Side-chain swaps in a nanobody directed at a DUF2188 domain-containing protein

Target, a DUF2188 domain-containing protein from Hyphomicrobiales: MPIYRLEPVDRDSPHWQRSWHRDVCLVGAASEAEARELAAAVFDQVVRHQGREPLVAPWSNKDLVTCTEADSVPDHMAEGMVALPDGLGGWQLRGQGVDSTEIDS

Starting nanobody, numbered sequentially along the chain: QVQLVESGGGSAQPGGSLRLSCAVSGSIDNIEAAGWFRQAPGKQRELVARIKVSDGETNYADSVKGRFTISRDNGWNTVYLQSNSLKPEDSAVYYCNVLEWLKDTGFIPVYWGQGTQVTVSS

Structure prediction before any mutation:
Amino acid sequence: MPIYRLEPVDRDSPHWQRSWHRDVCLVGAASEAEARELAAAVFDQVVRHQGREPLVAPWSNKDLVTCTEADSVPDHMAEGMVALPDGLGGWQLRGQGVDSTEIDS
Amino acid sequence: QVQLVESGGGSAQPGGSLRLSCAVSGSIDNIEAAGWFRQAPGKQRELVARIKVSDGETNYADSVKGRFTISRDNGWNTVYLQSNSLKPEDSAVYYCNVLEWLKDTGFIPVYWGQGTQVTVSS
């Protein structure tokens, strides 16, 4: 099962207002198209855009997000999951908990 | 295993209403958000409405604001989309989804239903 790395290209584009996340993510999916749909399902948001120009959803836009098969994959990454970076170069804990039992092998 | 089953779709006249329901079953410990998306033939699936568990914040696509309302029961066993003042452009397959946040990780499993058709005639 492929894991895709989706990476924003132009993070300063106003289109990123349509996403609450504008950094890399990993997505477990059977295809690039599915990976983009899952990322959009997680990160898309509606903003109060006051009519200057339409904003597009960035995760489905190949000019705004590249999609490649991931080189390294965290343990227990599975189809149908989206993973966020942890700010430390990995895909691990975002909170202060010491017992991460929700991802068992 | 989590299962989502949509219901309440069907045909409506312009100006009519439909109430979509999404029954959520299975073991979800940490729902982050629930939402409704729709997809018309030949178009990308688009966000219609989302509600966050943490604060109850709702978000709506501009095309449905003031007409559609997302809600849920107290236990998050059912998520609803009350769809009023329906227009022909609202015709699509509507999908509910649930985002689970796996505690103390960055992983977000995404669960989808099978979809329910909404058709607004004329």
């Amino acid at each position: 099962m492929p894991i895709y790395r989706l990476e924003p290209v132009d993070r300063d584009s106003p289109h990123w207002q349509r996403s609450w996340h504008r950094d890399v993510c990993l997505v477990g999916a059977a295809s690039e198209a599915e990976a983009r749909e899952l990322a959009a399902a997680v990160f898309d948001q509606v903003v109060r855009h006051q009519g200057r120009e339409p904003l597009v959803a960035p995760w489905s836009n190949k000019d705004l997000v590249t999609c490649t098969e991931a080189d390294s994959v965290p343990d227990h990454m599975a189809e149908g999951m989206v993973a966020l970076p942890d700010g430390l170069g990995g895909w691990q804990l975002r909170g202060q908990g010491v017992d991460s039992t929700e991802i068992d092998s | 295993q989590v299962q989502l089953v949509e219901s309440g779709g069907g045909s409506a006249q312009p100006g009519g209403s439909l109430r979509l329901s999404c029954a959520v079953s299975g073991s979800i410990d940490n729902i982050e958000a629930a939402g409704w998306f729709r997809q018309a033939p030949g178009k990308q699936r688009e966000l219609v409405a989302r509600i966050k568990v943490s604060d109850g914040e709702t978000n709506y696509a501009d095309s449905v604001k003031g007409r559609f309302t997302i809600s849920r029961d107290n236990g998050w066993n059912t998520v609803y989309l009350q769809s009023n003042s329906l227009k022909p452009e609202d015709s699509a397959v509507y999908y509910c989804n649930v985002l689970e946040w796996l505690k103390d990780t960055g992983f977000i499993p995404v669960y989808w239903g099978q979809g329910t058709q909404v058709t607004v005639s004329s």

All structures and effects described here are computational predictions of the binding interface, not measurements.

1. The first mutant is N97→S/D104→N/F107→L, all in the nanobody's CDR3. The starting design, which serves as the reference, cannot be placed reliably on the target, so the old residues have no known partners. The swaps are predicted to weaken binding. The mutant's position is also uncertain, leaving no contacts to explain the result.

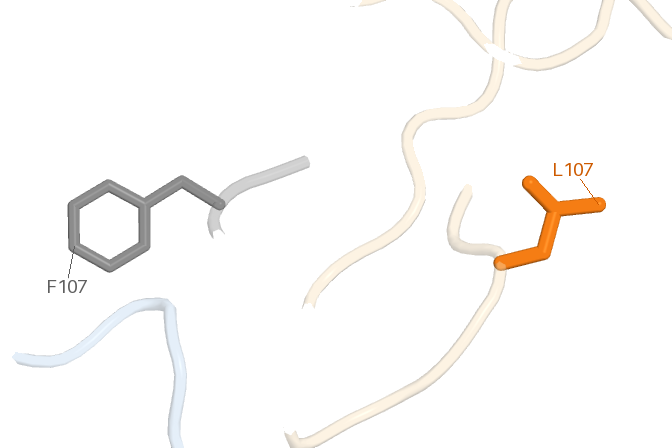
F107→L, with the old binder overlaid on the new pose and no target residue near enough to draw; in close-ups, old side chains are gray, new ones orange and target residues blue. The close-ups each come from a single predicted structure, whose polar contacts are dashed; the text goes by what most predictions agree on, which may be fewer bonds.

2. R50→T/N97→R/L102→H changes CDR2 and CDR3 residues whose partners are likewise unknown. The modelled interface deteriorates. Again no dependable pose emerges, and the cause remains open.

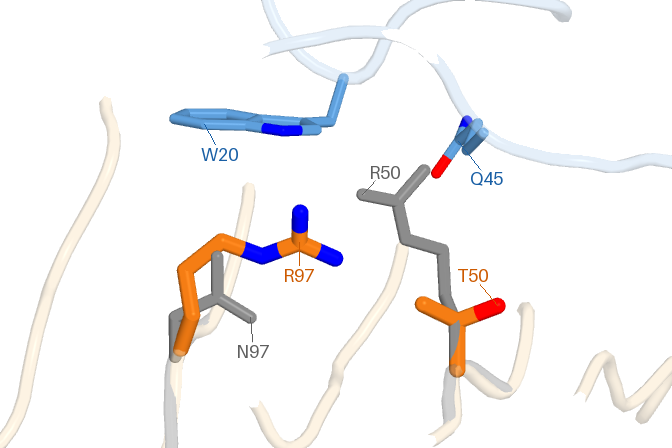
R50→T/N97→R near target W20 and Q45, with the old binder overlaid on the new pose.

3. E32→W/L99→I replaces a CDR1 acid with an aromatic and reshapes a CDR3 side chain, neither with established contacts. Binding is predicted to strengthen greatly, and this mutant becomes the reference. The nanobody now has a defined pose, with W32 against target W20 and I99 against target V42. Both new side chains probably suit this nonpolar surface, though their contributions cannot be separated.

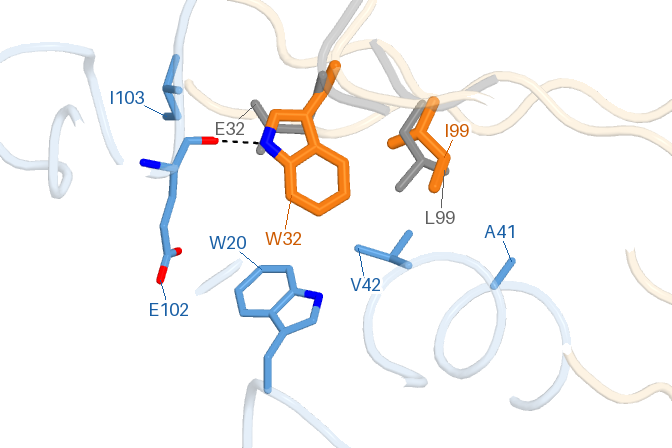
E32→W/L99→I with target W20, A41, V42, E102 and I103.

4. K103→R/I108→V/P109→I lies within CDR3. K103 grazes target R94 and G95, P109 rests on target M81, and I108 contacts target V42, V82 and L84 while hydrogen-bonding to V82 backbone to backbone. The swaps are predicted to destabilize the complex. V108 keeps that bond but trades L84 for V98, while R103 and I109 find nothing new. Binder W32 gains target V98 and D99, but W101 leaves target W20 and L84, and T105 loses its backbone bond to target L93. A looser fit of CDR3 may be responsible.

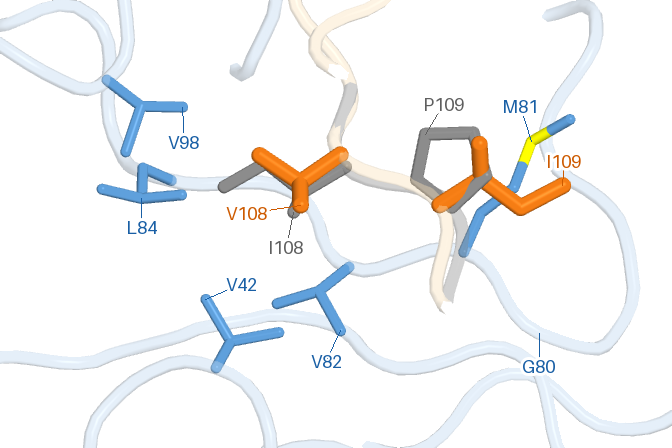
I108→V/P109→I with target V42, M81, V82, L84 and V98.

5. In N59→K/D104→Y/F107→L, the original N59 of CDR2 touches target V46 and hydrogen-bonds to its backbone, and D104 skims target R94. F107 sits among target P74, H76, M77, M81, A83 and Q92. The modelled interface deteriorates sharply, and the pose becomes unreliable. Leucine may fill the F107 site poorly, although losing the N59 bond could also matter.

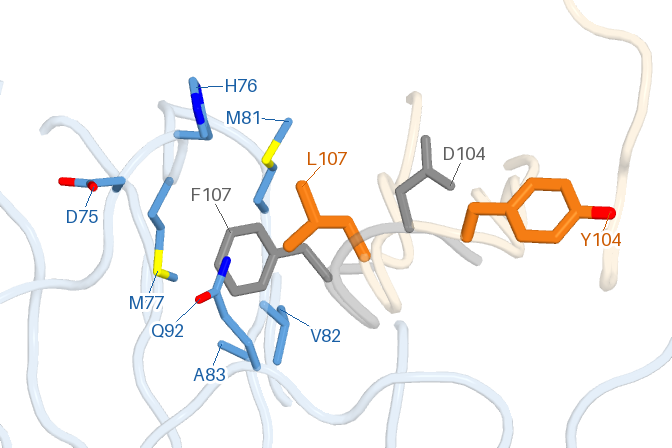
D104→Y/F107→L overlaid on the earlier pose, with target H76, M77, M81, A83 and Q92.

6. F107→W/I108→L enlarges the ring beside target M77 and M81 and moves the branch point of the side chain facing target V42, V82 and L84. A large weakening of binding is predicted. W107 keeps most of the old partners but not Q92, and L108 retains only L84 and the V82 backbone bond. Binder W101 leaves target W20 and L84, and although R50 gains a bond to the target V42 backbone, K65 approaches the like-charged target R48. In this setting the pair seems to cost nonpolar contact.

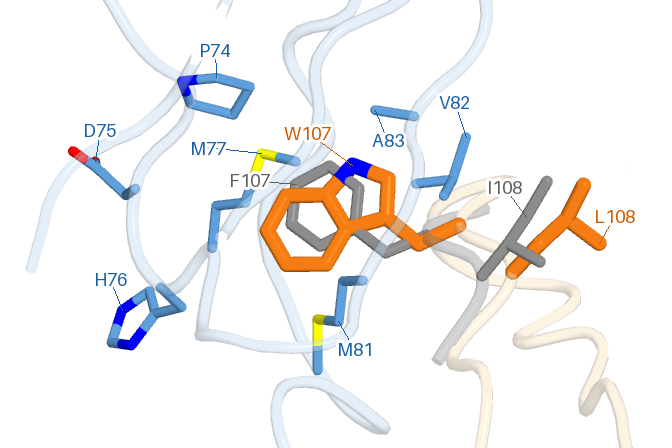
F107→W/I108→L with target P74, H76, M77, M81, V82 and A83.

7. I31→E/S54→G/D104→T spans all three CDRs. I31 has no consistent partner, S54 brushes target D104, and the binder's own D104 brushes target R94. The complex is predicted to be strongly destabilized. E31 reaches target S100 and binder L47 meets target D44, but G54 and T104 make no lasting contact. Binder W32 and W101 both leave target W20, and W101 also leaves L84, so lost aromatic packing is a plausible cause.

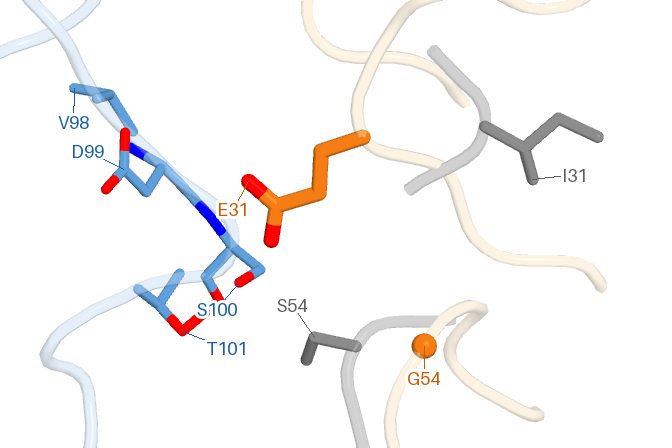
I31→E/S54→G near target V98, D99, S100 and T101, with the old binder overlaid on the new pose.

8. W101→F/F107→A/V110→A shrinks three CDR3 side chains. W101 contacts target W20, L84 and I103, and F107 fills the site around target M77 and M81. V110 meets target L38 and pairs its backbone with target G80. Predicted binding weakens greatly, and the nanobody can no longer be placed with confidence. Too much nonpolar surface has probably been removed at once.

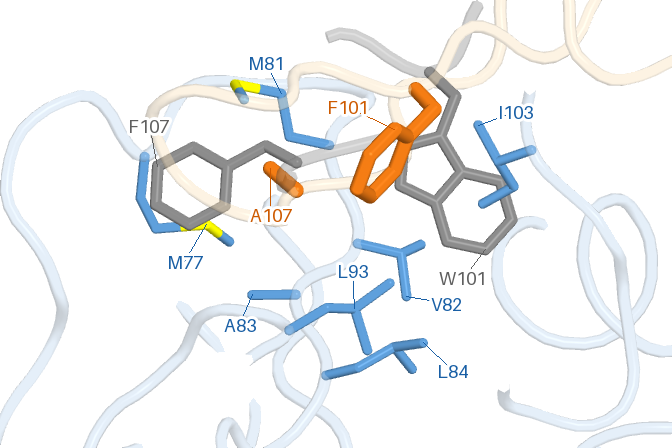
W101→F/F107→A with target M77, M81, A83, L84 and I103.

9. K103→T/F107→A/V110→A repeats both alanine swaps but keeps W101, instead altering the lysine that grazes target R94 and G95. The modelled interface deteriorates severely, again without a settled pose. Retaining W101 is therefore not enough, which suggests that F107, V110 or both supply important packing.

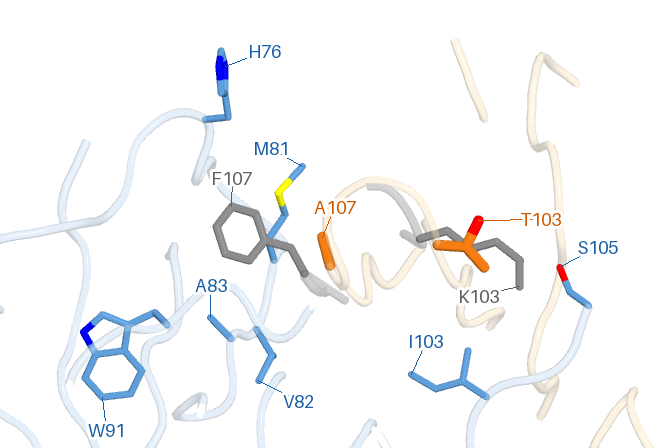
K103→T/F107→A overlaid on the earlier pose, with target H76, M81, A83, W91 and I103.

10. N30→I/F107→M changes a CDR1 residue with no regular target contact, along with the ring beside target M77 and M81. The pair is predicted to destabilize the complex substantially, and no trustworthy pose remains. Since N30 lies off the interface, suspicion falls on position 107, where flexible methionine may be a poor substitute for a flat ring.

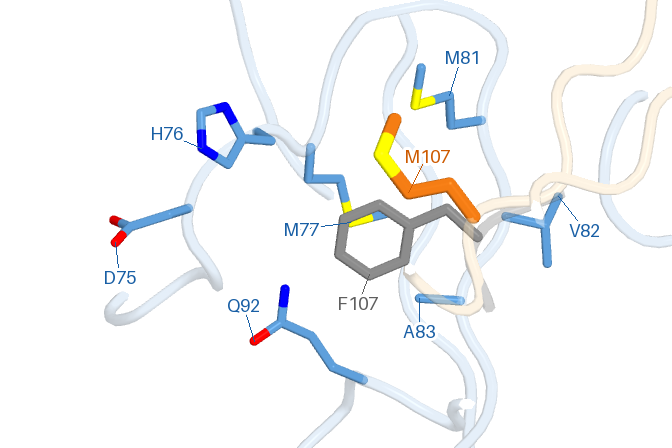
F107→M overlaid on the earlier pose, with target H76, M77, M81, A83 and Q92.

11. W101→F/F107→S trims the ring touching target W20, L84 and I103 and puts a hydroxyl in the site around target M81. Binding is predicted to weaken markedly, with the pose unresolved. Small, polar serine probably leaves that largely nonpolar site unfilled, though the smaller ring at 101 may contribute.

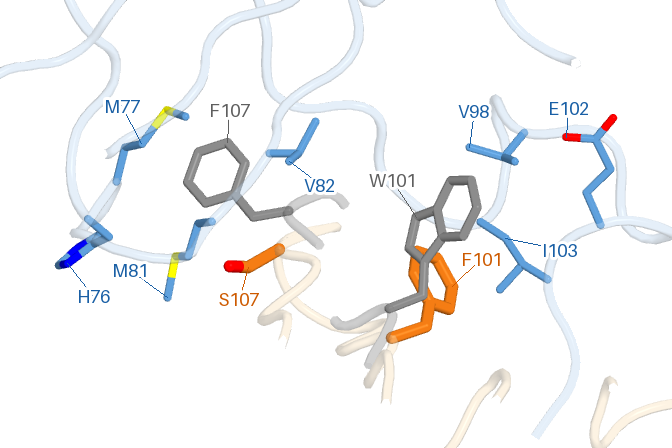
W101→F/F107→S overlaid on the earlier pose, with target H76, M77, M81, V98 and I103.

12. T105→S/I108→L alters two CDR3 residues whose backbones bond to the target, T105 with L93 and I108 with V82; I108 also contacts target V42 and L84. The modelled interface deteriorates. S105 merely skims target Q92 and L93, while L108 keeps the V82 bond and L84 but loses V42. Binder W101 again leaves target W20 and L84, and with no new packing to compensate, these losses may explain the result.

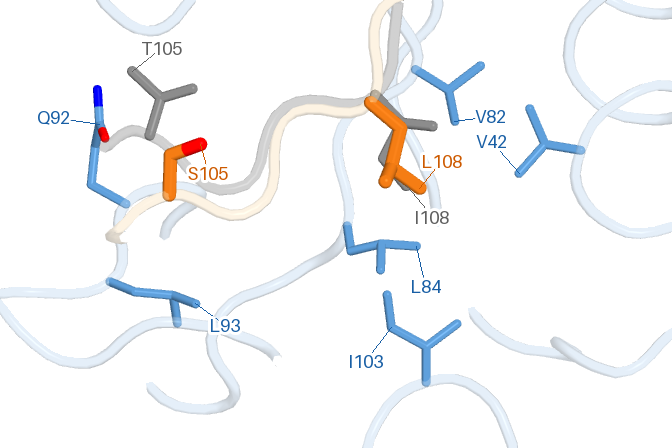
T105→S/I108→L with target V42, V82, L84, Q92 and L93.

13. R50→K/T105→S/P109→I combines CDR2 and CDR3 swaps. R50 hydrogen-bonds to the backbone of target A41 and D44, T105 to that of target L93, and P109 lies against target M81. The combination is predicted to stabilize the complex and becomes the reference. K50 bonds to the backbone of target V42 and D44, I109 stays on M81, and S105 only brushes target Q92 and R94. Binder F107 loses target H76, but I99 and V110 gain target A41, and L47 gains target D44. Closer seating on the helix bearing A41 may explain the gain, which cannot be assigned to one swap.

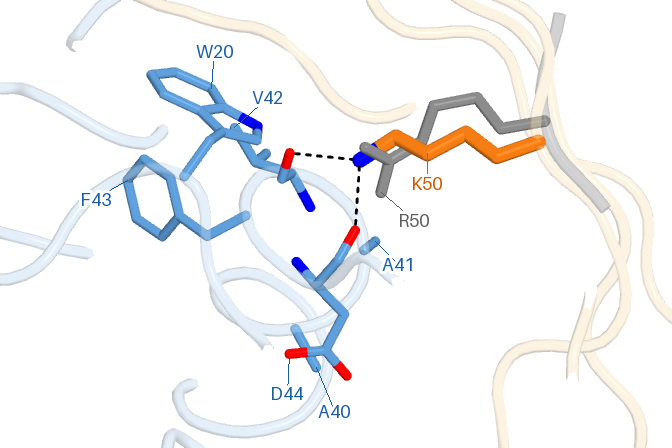
R50→K with target A40, A41, V42, F43 and D44.

14. S105→T/F107→W restores threonine where serine brushes target Q92 and R94, and enlarges the ring touching target P74, M77, M81, A83 and Q92. The predicted result is much weaker binding. W107 gains H76 but loses A83 and Q92, and T105 does not recover its bond to target L93. Binder R45 forms a salt bridge with target E37, but V110 leaves target A41 and D104 loses a backbone hydrogen bond to target R94. The larger ring may be displacing the loop here.

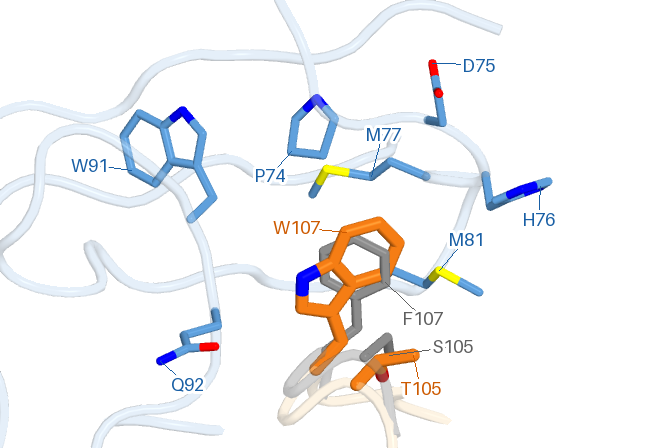
S105→T/F107→W with target P74, H76, M77, M81, W91 and Q92.

15. K50→G/F107→W/I109→R removes the side chain bonded to the backbone of target V42 and D44, and changes two residues that contact target M81. The modelled interface deteriorates greatly, and the nanobody's placement becomes uncertain. Glycine cannot replace the lysine's hydrogen bonds, a possible cause that is not isolated here.

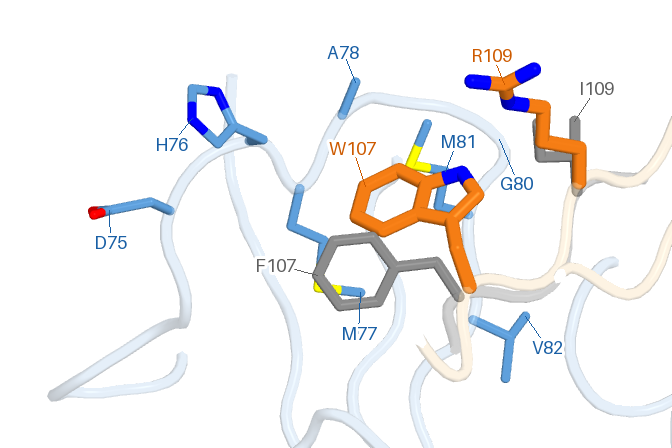
F107→W/I109→R overlaid on the earlier pose, with target H76, M77, G80, M81 and V82.

16. F107→W/I108→L/I109→R changes consecutive CDR3 residues: F107 and I109 both touch target M81, while I108 faces target V42, V82 and L84. Binding is predicted to strengthen, making this mutant the reference. W107 contacts target P74, H76, M77, M81 and A83, and hydrogen-bonds to the backbone of target W91. L108 keeps the V82 bond and meets target W20, V42 and I103, while R109 stays on M81. Binder W32 adds target S100 and I103, with a bond to the S100 backbone. Together these gains apparently outweigh W101 leaving target W20 and L84, and I99 leaving target A41. Mutant 6 carried the same W107 and L108, so their value seems to depend on the accompanying K50, S105 or R109.

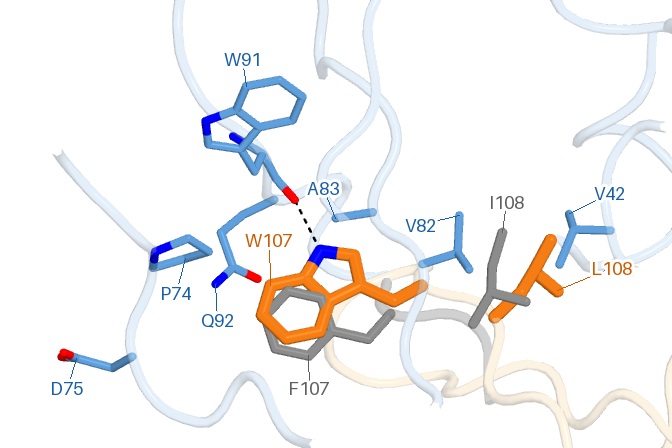
F107→W/I108→L with target V42, P74, V82, A83, W91 and Q92.

17. D104→K/G106→D/L108→R places a new charge at each of three CDR3 positions. D104 lightly contacts target Q92, R94 and G95, G106 skims target L93 and I103, and L108 nestles among target W20, V42 and I103. The complex is predicted to be severely destabilized, and no reliable pose is found. Arginine is probably ill suited to the nonpolar site of L108, while D106 may crowd the loop and K104 may repel target R94.

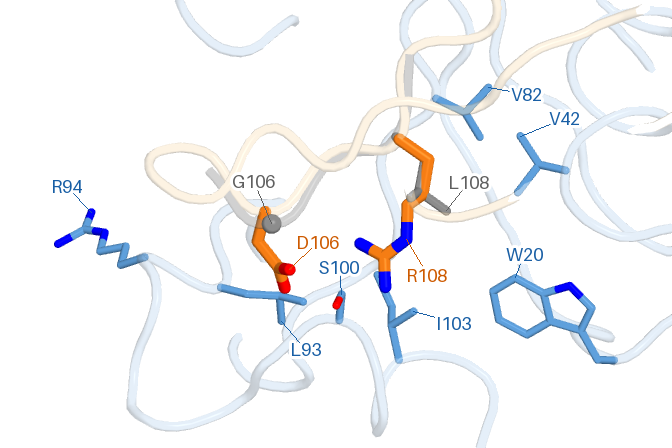
G106→D/L108→R overlaid on the earlier pose, with target W20, V42, V82, L93, R94 and I103.

The best design is mutant 16, which carries forward the swaps of mutants 3 and 13 and differs from the start by E32→W/R50→K/L99→I/T105→S/F107→W/I108→L/P109→R. Its interface is modelled with confidence, and it is predicted to bind far more strongly than the starting nanobody.

Final nanobody: QVQLVESGGGSAQPGGSLRLSCAVSGSIDNIWAAGWFRQAPGKQRELVAKIKVSDGETNYADSVKGRFTISRDNGWNTVYLQSNSLKPEDSAVYYCNVIEWLKDSGWLRVYWGQGTQVTVSS

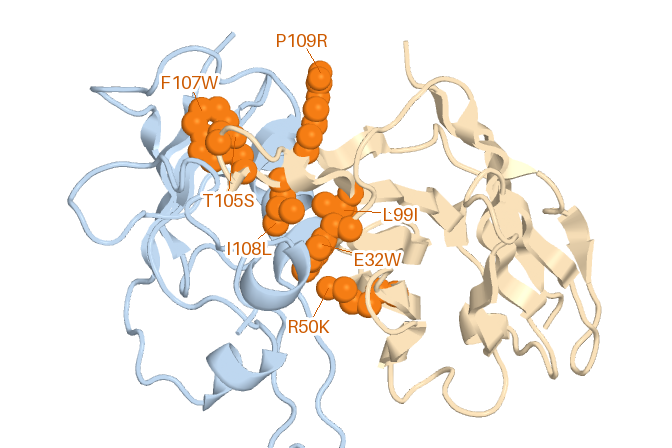
The final complex, with the target pale blue, the binder pale orange and side chains that differ from the start as orange spheres.

For this target, the predictions favor a largely nonpolar CDR3 whose backbone bonds to target G80, V82 and L93 through binder positions 110, 108 and 105. Position 107 favors an aromatic ring beside target P74, M77, M81 and A83, with tryptophan preferred only in the right sequence context. Branched aliphatic side chains at 99, 108 and 110 cover target L38, A41, V42 and I103. Tryptophan at 32 lies against target W20, and another at 101 covers target V98 to S100. Position 109 touches target M81 as proline, isoleucine or arginine, and appears more tolerant.

Around this core, the models favor hydrogen-bond donors at binder 50 and 59 for the target backbone at D44 and V46, and show salt bridges from binder R45 and K52 to target E37 and D104. They disfavor mutants that remove the ring at 107, shrink 101 or 110, put a charge at 108 or strip the side chain from 50. Because every swap was tested alongside others, these preferences are inferences, and neighboring positions are best judged together.